Side-chain swaps in a minibinder modelled against SecB

The starting design was a 64-residue helical minibinder, set against the protein-export chaperone SecB from an unclassified Mesotoga. All structures and changes in binding described here were computed, and none was measured.

Target sequence: MKPKIAGFQLVSHTIRSLSFEIRGELKEVSLKPDLDLIPKYEIRRKDERLSGELCLDISYNLKSGKKIIIAFKAIITGLFVSTRNMQEEEFERFIKYSGTPMLIQMARGLLISISAEAGLTPPIIIPMINSTTCFEEK

Starting binder sequence: SNLYFYILVIMVFSDLLKKAKTKKERKETYEIRTPAFYQVAYNFEASGDKEMAEEVLKYLEDQQ

The predicted pose of the binder on its target:
Amino acid sequence: MKPKIAGFQLVSHTIRSLSFEIRGELKEVSLKPDLDLIPKYEIRRKDERLSGELCLDISYNLKSGKKIIIAFKAIITGLFVSTRNMQEEEFERFIKYSGTPMLIQMARGLLISISAEAGLTPPIIIPMINSTTCFEEK
Amino acid sequence: SNLYFYILVIMVFSDLLKKAKTKKERKETYEIRTPAFYQVAYNFEASGDKEMAEEVLKYLEDQQ
Repeated sequence: MKPKIAGFQLVSHTIRSLSFEIRGELKEVSLKPDLDLIPKYEIRRKDERLSGELCLDISYNLKSGKKIIIAFKAIITGLFVSTRNMQEEEFERFIKYSGTPMLIQMARGLLISISAEAGLTPPIIIPMINSTTCFEEK
Repeated sequence: SNLYFYILVIMVFSDLLKKAKTKKERKETYEIRTPAFYQVAYNFEASGDKEMAEEVLKYLEDQQ
């Protein structure tokens, strides 16, 4: 039996900021990726339901040495709600571990589309990374 | 892109399952992953890849 979607739904999302720049010549064969992800969230309770706003700040640069050749930045916000009575700690885990991958995928799609429009072949794809590390203490 | 999303979700939850110390933590991880996998399946379906959408859902069921 499949578990029910346990009371966690993405209600809406907004691209708050989006920039894409080509800052140099694309003749270099080996551009080094530099990816930074900064998730932030705020959880509020209203009646018996929780709502949460997850804001993901993504910076993805392709470098030749120390020079940034491609600069991509996006700030994407997602609004999530619980559809059942749920403890705030449980909802927080849904945001961190289900919500964040969803927003990362949105950013990946944006970069693919905009880099293709810029005439890059192949389009630029944000690499596969384990987003749980954004929430780990060091 | 949809394959990257699928692999991303698999990596996240495989890592969380390895770090789960109790039966309660493992059960919670299985519950928490469901919306992400449903989104993966939906994205495959929306792009016309119904076979992969079904495979994602079967993978989710087999893991439980």

The binder's first helix lay along SecB from Tyr97 to Arg108 and beside the stretch from Ile125 to Glu136. Its second helix rested on the target's Phe8, Arg93, Phe94, Ser98 and Met102. Each variant was made from the best design up to that point, called the current lead, and compared with it. Swapped residues always belong to the binder, and the partners they touch belong to SecB.

Variant 1. Glutamate was put in place of Leu8 and lysine in place of Asp15, both in the first helix. Leu8 had packed against Pro101 and Ile104, while Asp15 had touched Asn130, hydrogen-bonded to Thr132 and sat near the like-charged Glu136. Predicted affinity rose sharply, and the variant became the current lead. Glu8 formed a salt bridge with Arg108 and a hydrogen bond to the Ile129 backbone. Lys15 kept the bond to Thr132 and paired with Glu136. Better charge matching probably explained the gain, although the share of each swap was unknown.

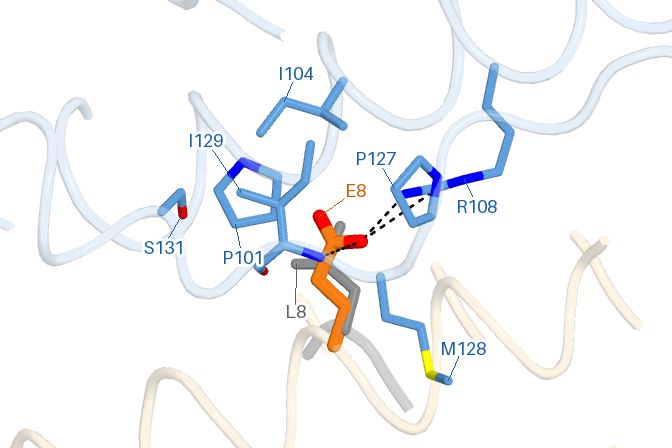
Glutamate in place of Leu8 near SecB Pro101, Ile104, Arg108 and Ile129, with the old side chain gray, the new one orange and target residues blue. Dashes in these pictures mark polar contacts in a single prediction; only those that persist from model to model count as bonds in the text.

Variant 2. Methionine went in place of Arg33, a second-helix residue that had only grazed Ser98. Introducing it greatly raised the modelled affinity, and it was carried forward. Met33 packed against Tyr97, as the binder's Ile32 now did, and the backbone of its Ala36 hydrogen-bonded to Ser98. The binder's Phe13 left Tyr97, and some contact with Thr132 was lost. A flexible, nonpolar side chain seemed to suit the tyrosine ring better than a charged one.

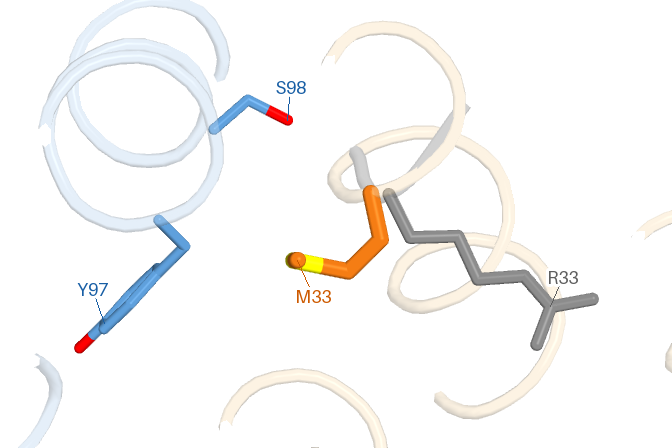
Methionine in place of Arg33, with SecB Tyr97 and Ser98.

Variant 3. This variant had histidine in place of Lys15, which had touched Thr132 and paired with Glu136, and tyrosine in place of Gln39, which had rested on Met102. The prediction classed it as roughly affinity-neutral, so the current lead stayed. His15 still touched Thr132 but made no salt bridge, while Tyr39 reached Leu10 and Met106 as well as Met102. Either the added packing offset the lost ion pair, or neither mattered much.

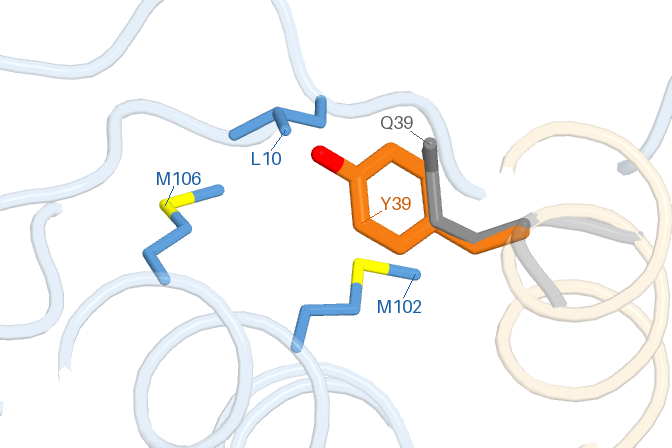
Tyrosine in place of Gln39, with SecB Leu10, Met102 and Met106.

Variant 4. Isoleucine was tried in place of Met11, which had lain against Asn130 from the first helix. With this swap the modelled complex was about as tight as before, and the current lead was kept. Ile11 also lay against Asn130, so another nonpolar residue could apparently do the job. The binder's Lys15 shifted toward Asn130 and lost Thr132 and Glu136, hinting that its salt bridge was dispensable.

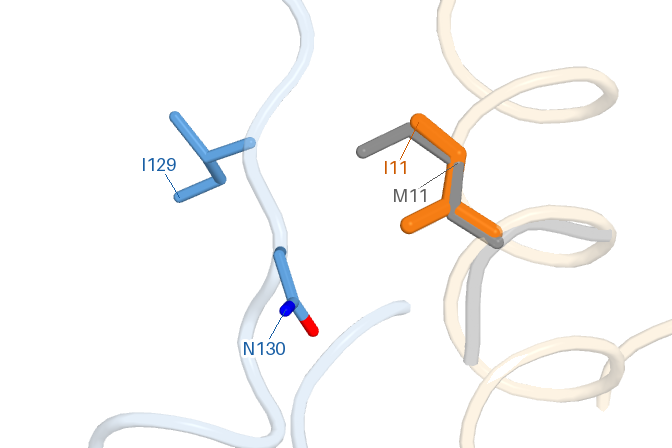
Isoleucine in place of Met11, with SecB Ile129 and Asn130.

Variant 5. Aspartate was placed at Leu16, which had packed against Tyr97, and isoleucine at Glu61, a third-helix residue that had touched Met1. Of the two designs, the current lead was predicted to be much the better binder, and it was retained. The variant could not be positioned reliably on SecB, so its contacts were unknown. A carboxylate in the nonpolar patch around Tyr97 was a plausible cause, but the swap at position 61 could also have contributed.

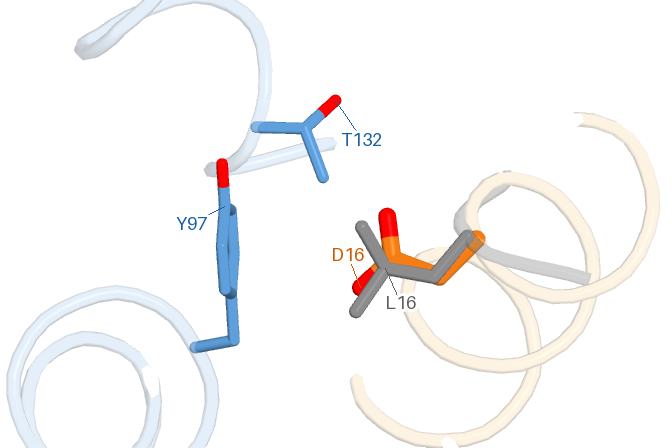
Aspartate in place of Leu16, with the variant laid onto the earlier pose beside SecB Tyr97 and Thr132.

Variant 6. Glutamine went in place of Phe5 and tyrosine in place of Ile32. Phe5 had covered Pro101, Met102 and Gln105, and Ile32 had packed against Arg93, Phe94 and Tyr97. The current lead was predicted to outperform this variant by a wide margin, and both swaps were dropped. Gln5 touched only Gln105. Tyr32 kept Arg93, Phe94 and a backbone hydrogen bond to Ser98, but exchanged Tyr97 for Glu90. Each swap gave up nonpolar packing, and either could have caused the decline.

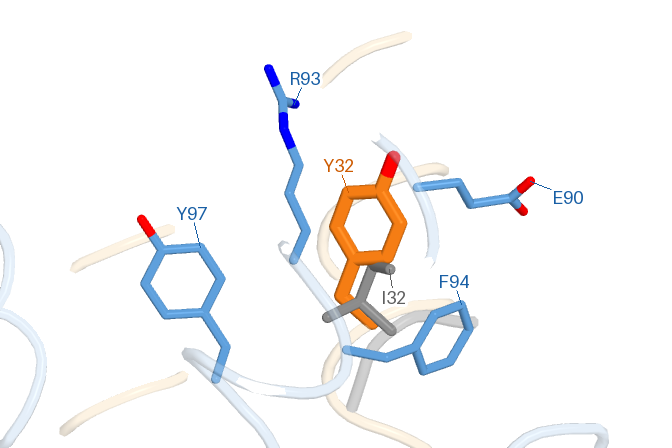
Tyrosine in place of Ile32, with SecB Glu90, Arg93, Phe94 and Tyr97.

Variant 7. The second helix received aspartate in place of Glu28, which had brushed Arg93, and arginine in place of Gln39, which had rested on Met102. Predicted affinity stayed about the same, as did the current lead. Asp28 had no lasting partner, and Arg39 lay on Met102 much as glutamine had. Both positions appeared tolerant, and new interactions from the binder's Ser1 to Gln105 and its Glu31 to Arg84 brought no net benefit.

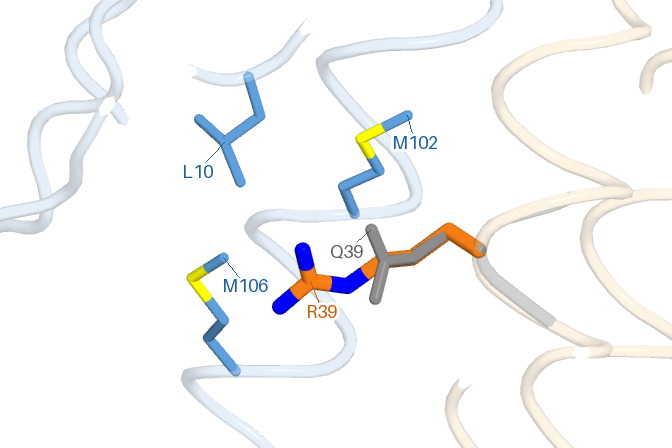
Arginine in place of Gln39, with SecB Leu10, Met102 and Met106.

Variant 8. Tryptophan was put in place of Glu31, which had sat in the second helix near the like-charged Glu90. Introducing it sharply lowered the computed affinity, and it was not kept. Trp31 found no stable partner. The binder's Tyr4 lost Pro127, and its Tyr38 lost a hydrogen bond to the Lys4 backbone. The bulky ring may have altered how the binder sat, but the contacts did not fully explain so large a drop.

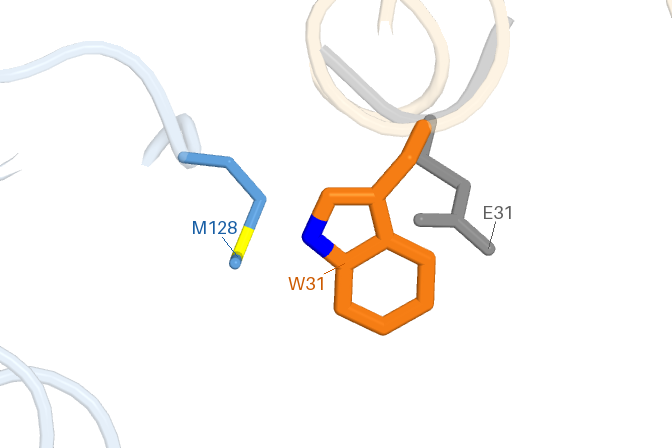
Tryptophan in place of Glu31, with the earlier binder laid onto the new pose and SecB Met128 drawn.

Variant 9. This variant had aspartate in place of Glu8 and asparagine in place of Tyr38. Glu8 had engaged Arg108, Met128 and Ile129, while Tyr38 had touched Pro3, Lys4 and Ala6 and hydrogen-bonded to the Lys4 backbone. The prediction classed the pair as affinity-enhancing, and the variant became the current lead. Asp8 preserved the salt bridge and the bond to the Ile129 backbone, and Asn38 kept Pro3 and the bond to Lys4. The binder's Met11 gained Ile129, and its Pro35 gained Ser98. Shorter side chains may have let the helices settle closer, though neither swap was tested alone.

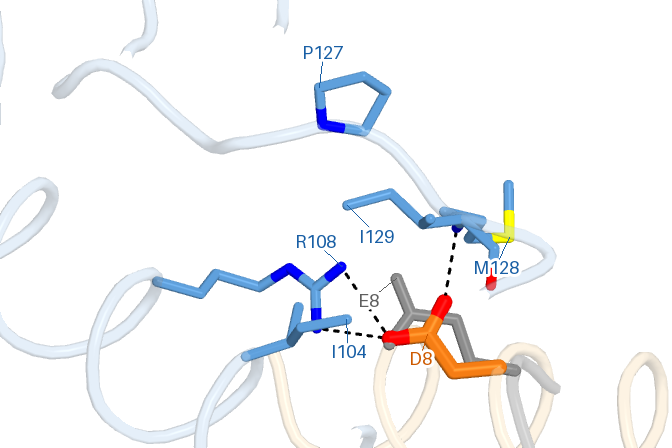
Aspartate in place of Glu8, with SecB Arg108, Met128 and Ile129.

Variant 10. Alanine went in place of Phe5, which had covered Pro101, Met102 and Gln105, and lysine in place of Met11, which had lain along Met128, Ile129 and Asn130. With both introduced, the complex was predicted to be far weaker, and the current lead stood. No trustworthy binding arrangement emerged. Removing an aromatic ring while putting a charge beside nonpolar residues presumably undermined the first helix's hold.

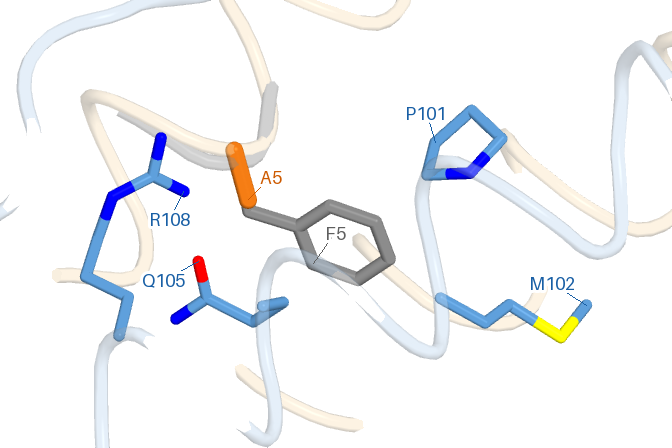
Alanine in place of Phe5, with the variant laid onto the earlier pose beside SecB Pro101, Met102 and Gln105.

Variant 11. Tyrosine was tried in place of Lys15, the partner of Thr132 and Glu136, with glutamate in place of Thr29, which had made no consistent contact. Neither design was clearly the better binder in the prediction, so the current lead remained. Tyr15 packed against Thr132 and Glu136, and Glu29 formed a salt bridge with Arg93. One ion pair may have compensated for the other, or both may have counted for little.

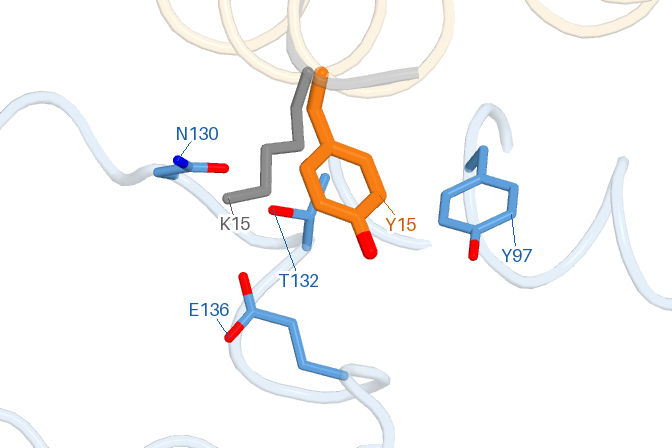
Tyrosine in place of Lys15, with SecB Asn130, Thr132 and Glu136.

Variant 12. Methionine was put in place of Asp8, which had bound Arg108 and the Ile129 backbone, and leucine in place of Glu61, which by then formed a salt bridge with Lys4. The current lead was expected to remain by far the stronger binder, and the swaps were discarded. Neither new residue held a contact with SecB, and the binder's Met11 lost Met128. The loss of acidic partners for the target's basic residues was the likely cause, though the swaps could not be separated.

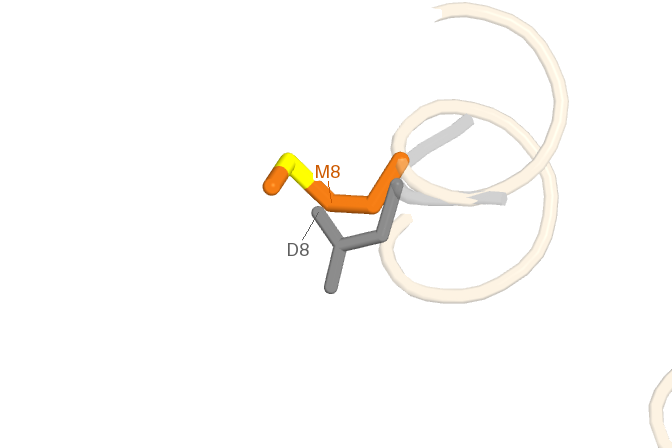
Methionine in place of Asp8, with the earlier binder laid onto the new pose and no target residue near enough to draw.

Variant 13. Glycine went in place of Tyr42, which had touched Met1 from the second helix. Predicted affinity was essentially unchanged, and the current lead was kept. Gly42 made no lasting contact. Packing against the tip of the target's chain, a region that is often mobile, apparently added little.

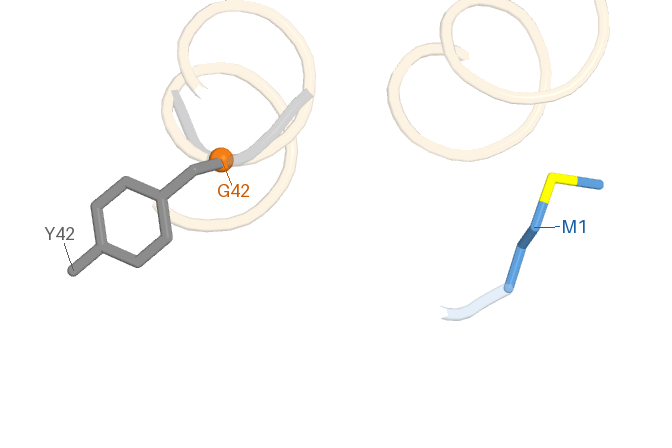
Glycine in place of Tyr42, with SecB Met1.

Variant 14. Glutamate was restored in place of Asp8, the partner of Arg108 and Ile129, and threonine was put in place of Ala36, which had packed against Ser98 and bonded to it through the backbone. Introducing the pair lowered the modelled affinity, and neither was adopted. Glu8 kept the same polar links, and Thr36 added hydrogen bonds to Ser98 and touched Met102. However, the binder's Met11 lost Met128 and Ile129, and its Ile32 lost Tyr97. Either larger side chain may have pushed neighbouring residues off the target.

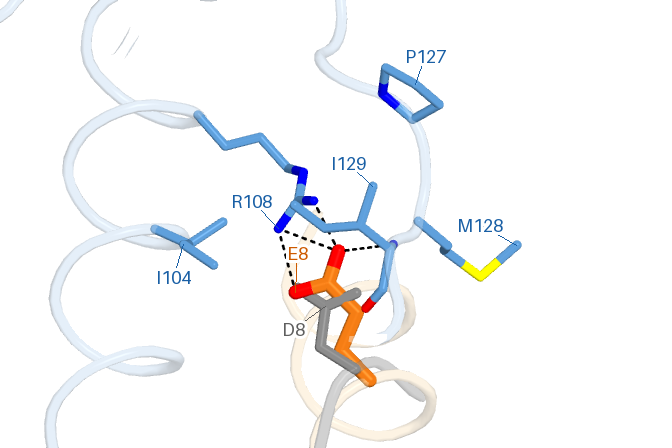
Glutamate in place of Asp8, with SecB Arg108, Met128 and Ile129.

Variant 15. This variant had tyrosine in place of Phe5, which had covered Pro101, Met102 and Gln105, and alanine in place of Met11, which had spanned Met128 to Asn130. The prediction classed it as affinity-reducing, and the current lead held. Tyr5 retained the partners of phenylalanine, whereas Ala11 reached only Asn130, and the binder's Gln39 left Met102. Lost packing at position 11 was one plausible cause, but a cost from the added hydroxyl could not be excluded.

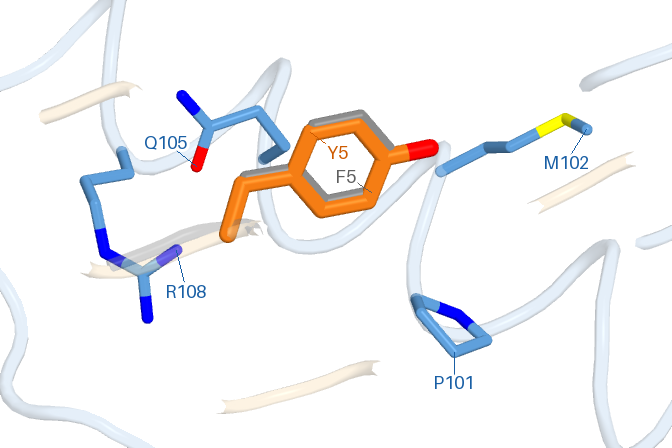
Tyrosine in place of Phe5, with SecB Pro101, Met102 and Gln105.

Variant 16. Threonine went in place of both Lys15, which had engaged Thr132 and Glu136, and Ala36, which had sat against Ser98. With these swaps the modelled complex was much weaker, and they were set aside. Thr15 touched Thr132 and hydrogen-bonded to Asn130, while the binder's Lys19 took over Glu136. Thr36 bonded to Ser98, but the binder's Ile32 lost both Tyr97 and its backbone bond to Ser98. Crowding at position 36 may have recurred, and threonine's low helix propensity could have hurt at either site.

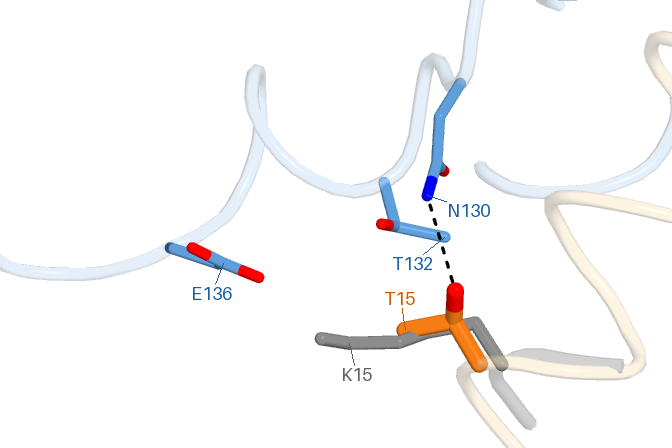
Threonine in place of Lys15, with SecB Asn130, Thr132 and Glu136.

Variant 17. Asparagine alone was put in place of Ala36, the second-helix neighbour of Ser98. Of the two designs, the current lead was the better predicted binder, and it stayed. Asn36 hydrogen-bonded to Ser98 and the Tyr97 backbone and reached Pro101. Yet the binder's Ile32 again lost Tyr97 and its bond to Ser98, and its Pro35 also left Ser98. As with threonine, extra bulk here seemed to displace contacts worth more than the new hydrogen bonds.

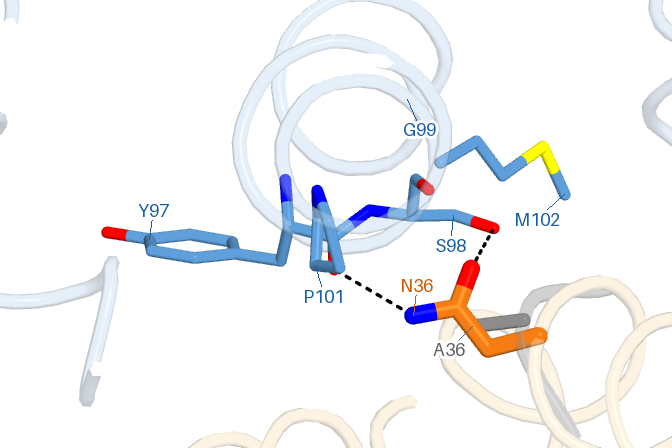
Asparagine in place of Ala36, with SecB Tyr97, Ser98 and Pro101.

The best design overall was variant 9, which differed from the start by Asp8, Lys15, Met33 and Asn38. It was predicted to bind far better than the starting design, with a confidently modelled interface.

Final binder sequence: SNLYFYIDVIMVFSKLLKKAKTKKERKETYEIMTPAFNQVAYNFEASGDKEMAEEVLKYLEDQQ

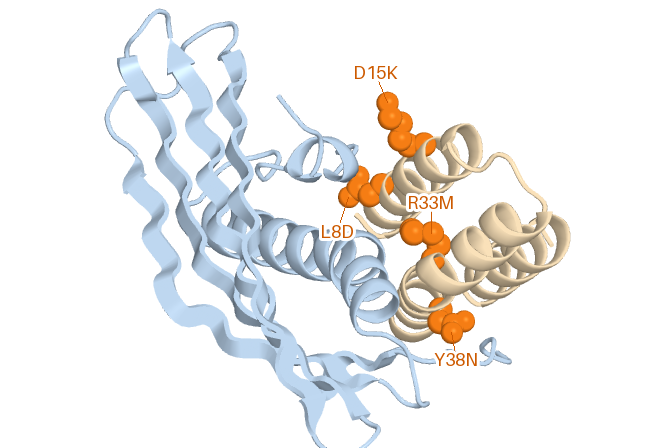
The final complex, with SecB pale blue, the binder pale orange and side chains that differ from the start as orange spheres.

Taken together, the predictions favored an acid at binder position 8, possibly best as aspartate, to meet SecB Arg108 and the Ile129 backbone. They favored nonpolar cover for the target's Tyr97, with methionine at 33 the clearest case, and alanine at 36 against Ser98. Evidence from paired swaps also supported phenylalanine at 5 over Pro101 and Met102, a sizeable nonpolar residue at 11, leucine at 16, isoleucine at 32 and glutamate at 61 near the target's Lys4. Lysine suited position 15 beside SecB Glu136, although its salt bridge appeared optional. Asparagine served at 38, and positions 28, 39 and 42 seemed permissive. The predictions argued against tryptophan at 31, larger polar residues at 36 and, less certainly, an acid at 15 or charges in the nonpolar patches. Added hydrogen bonds did not pay when they came at the expense of close packing around the target's Tyr97 and Ser98.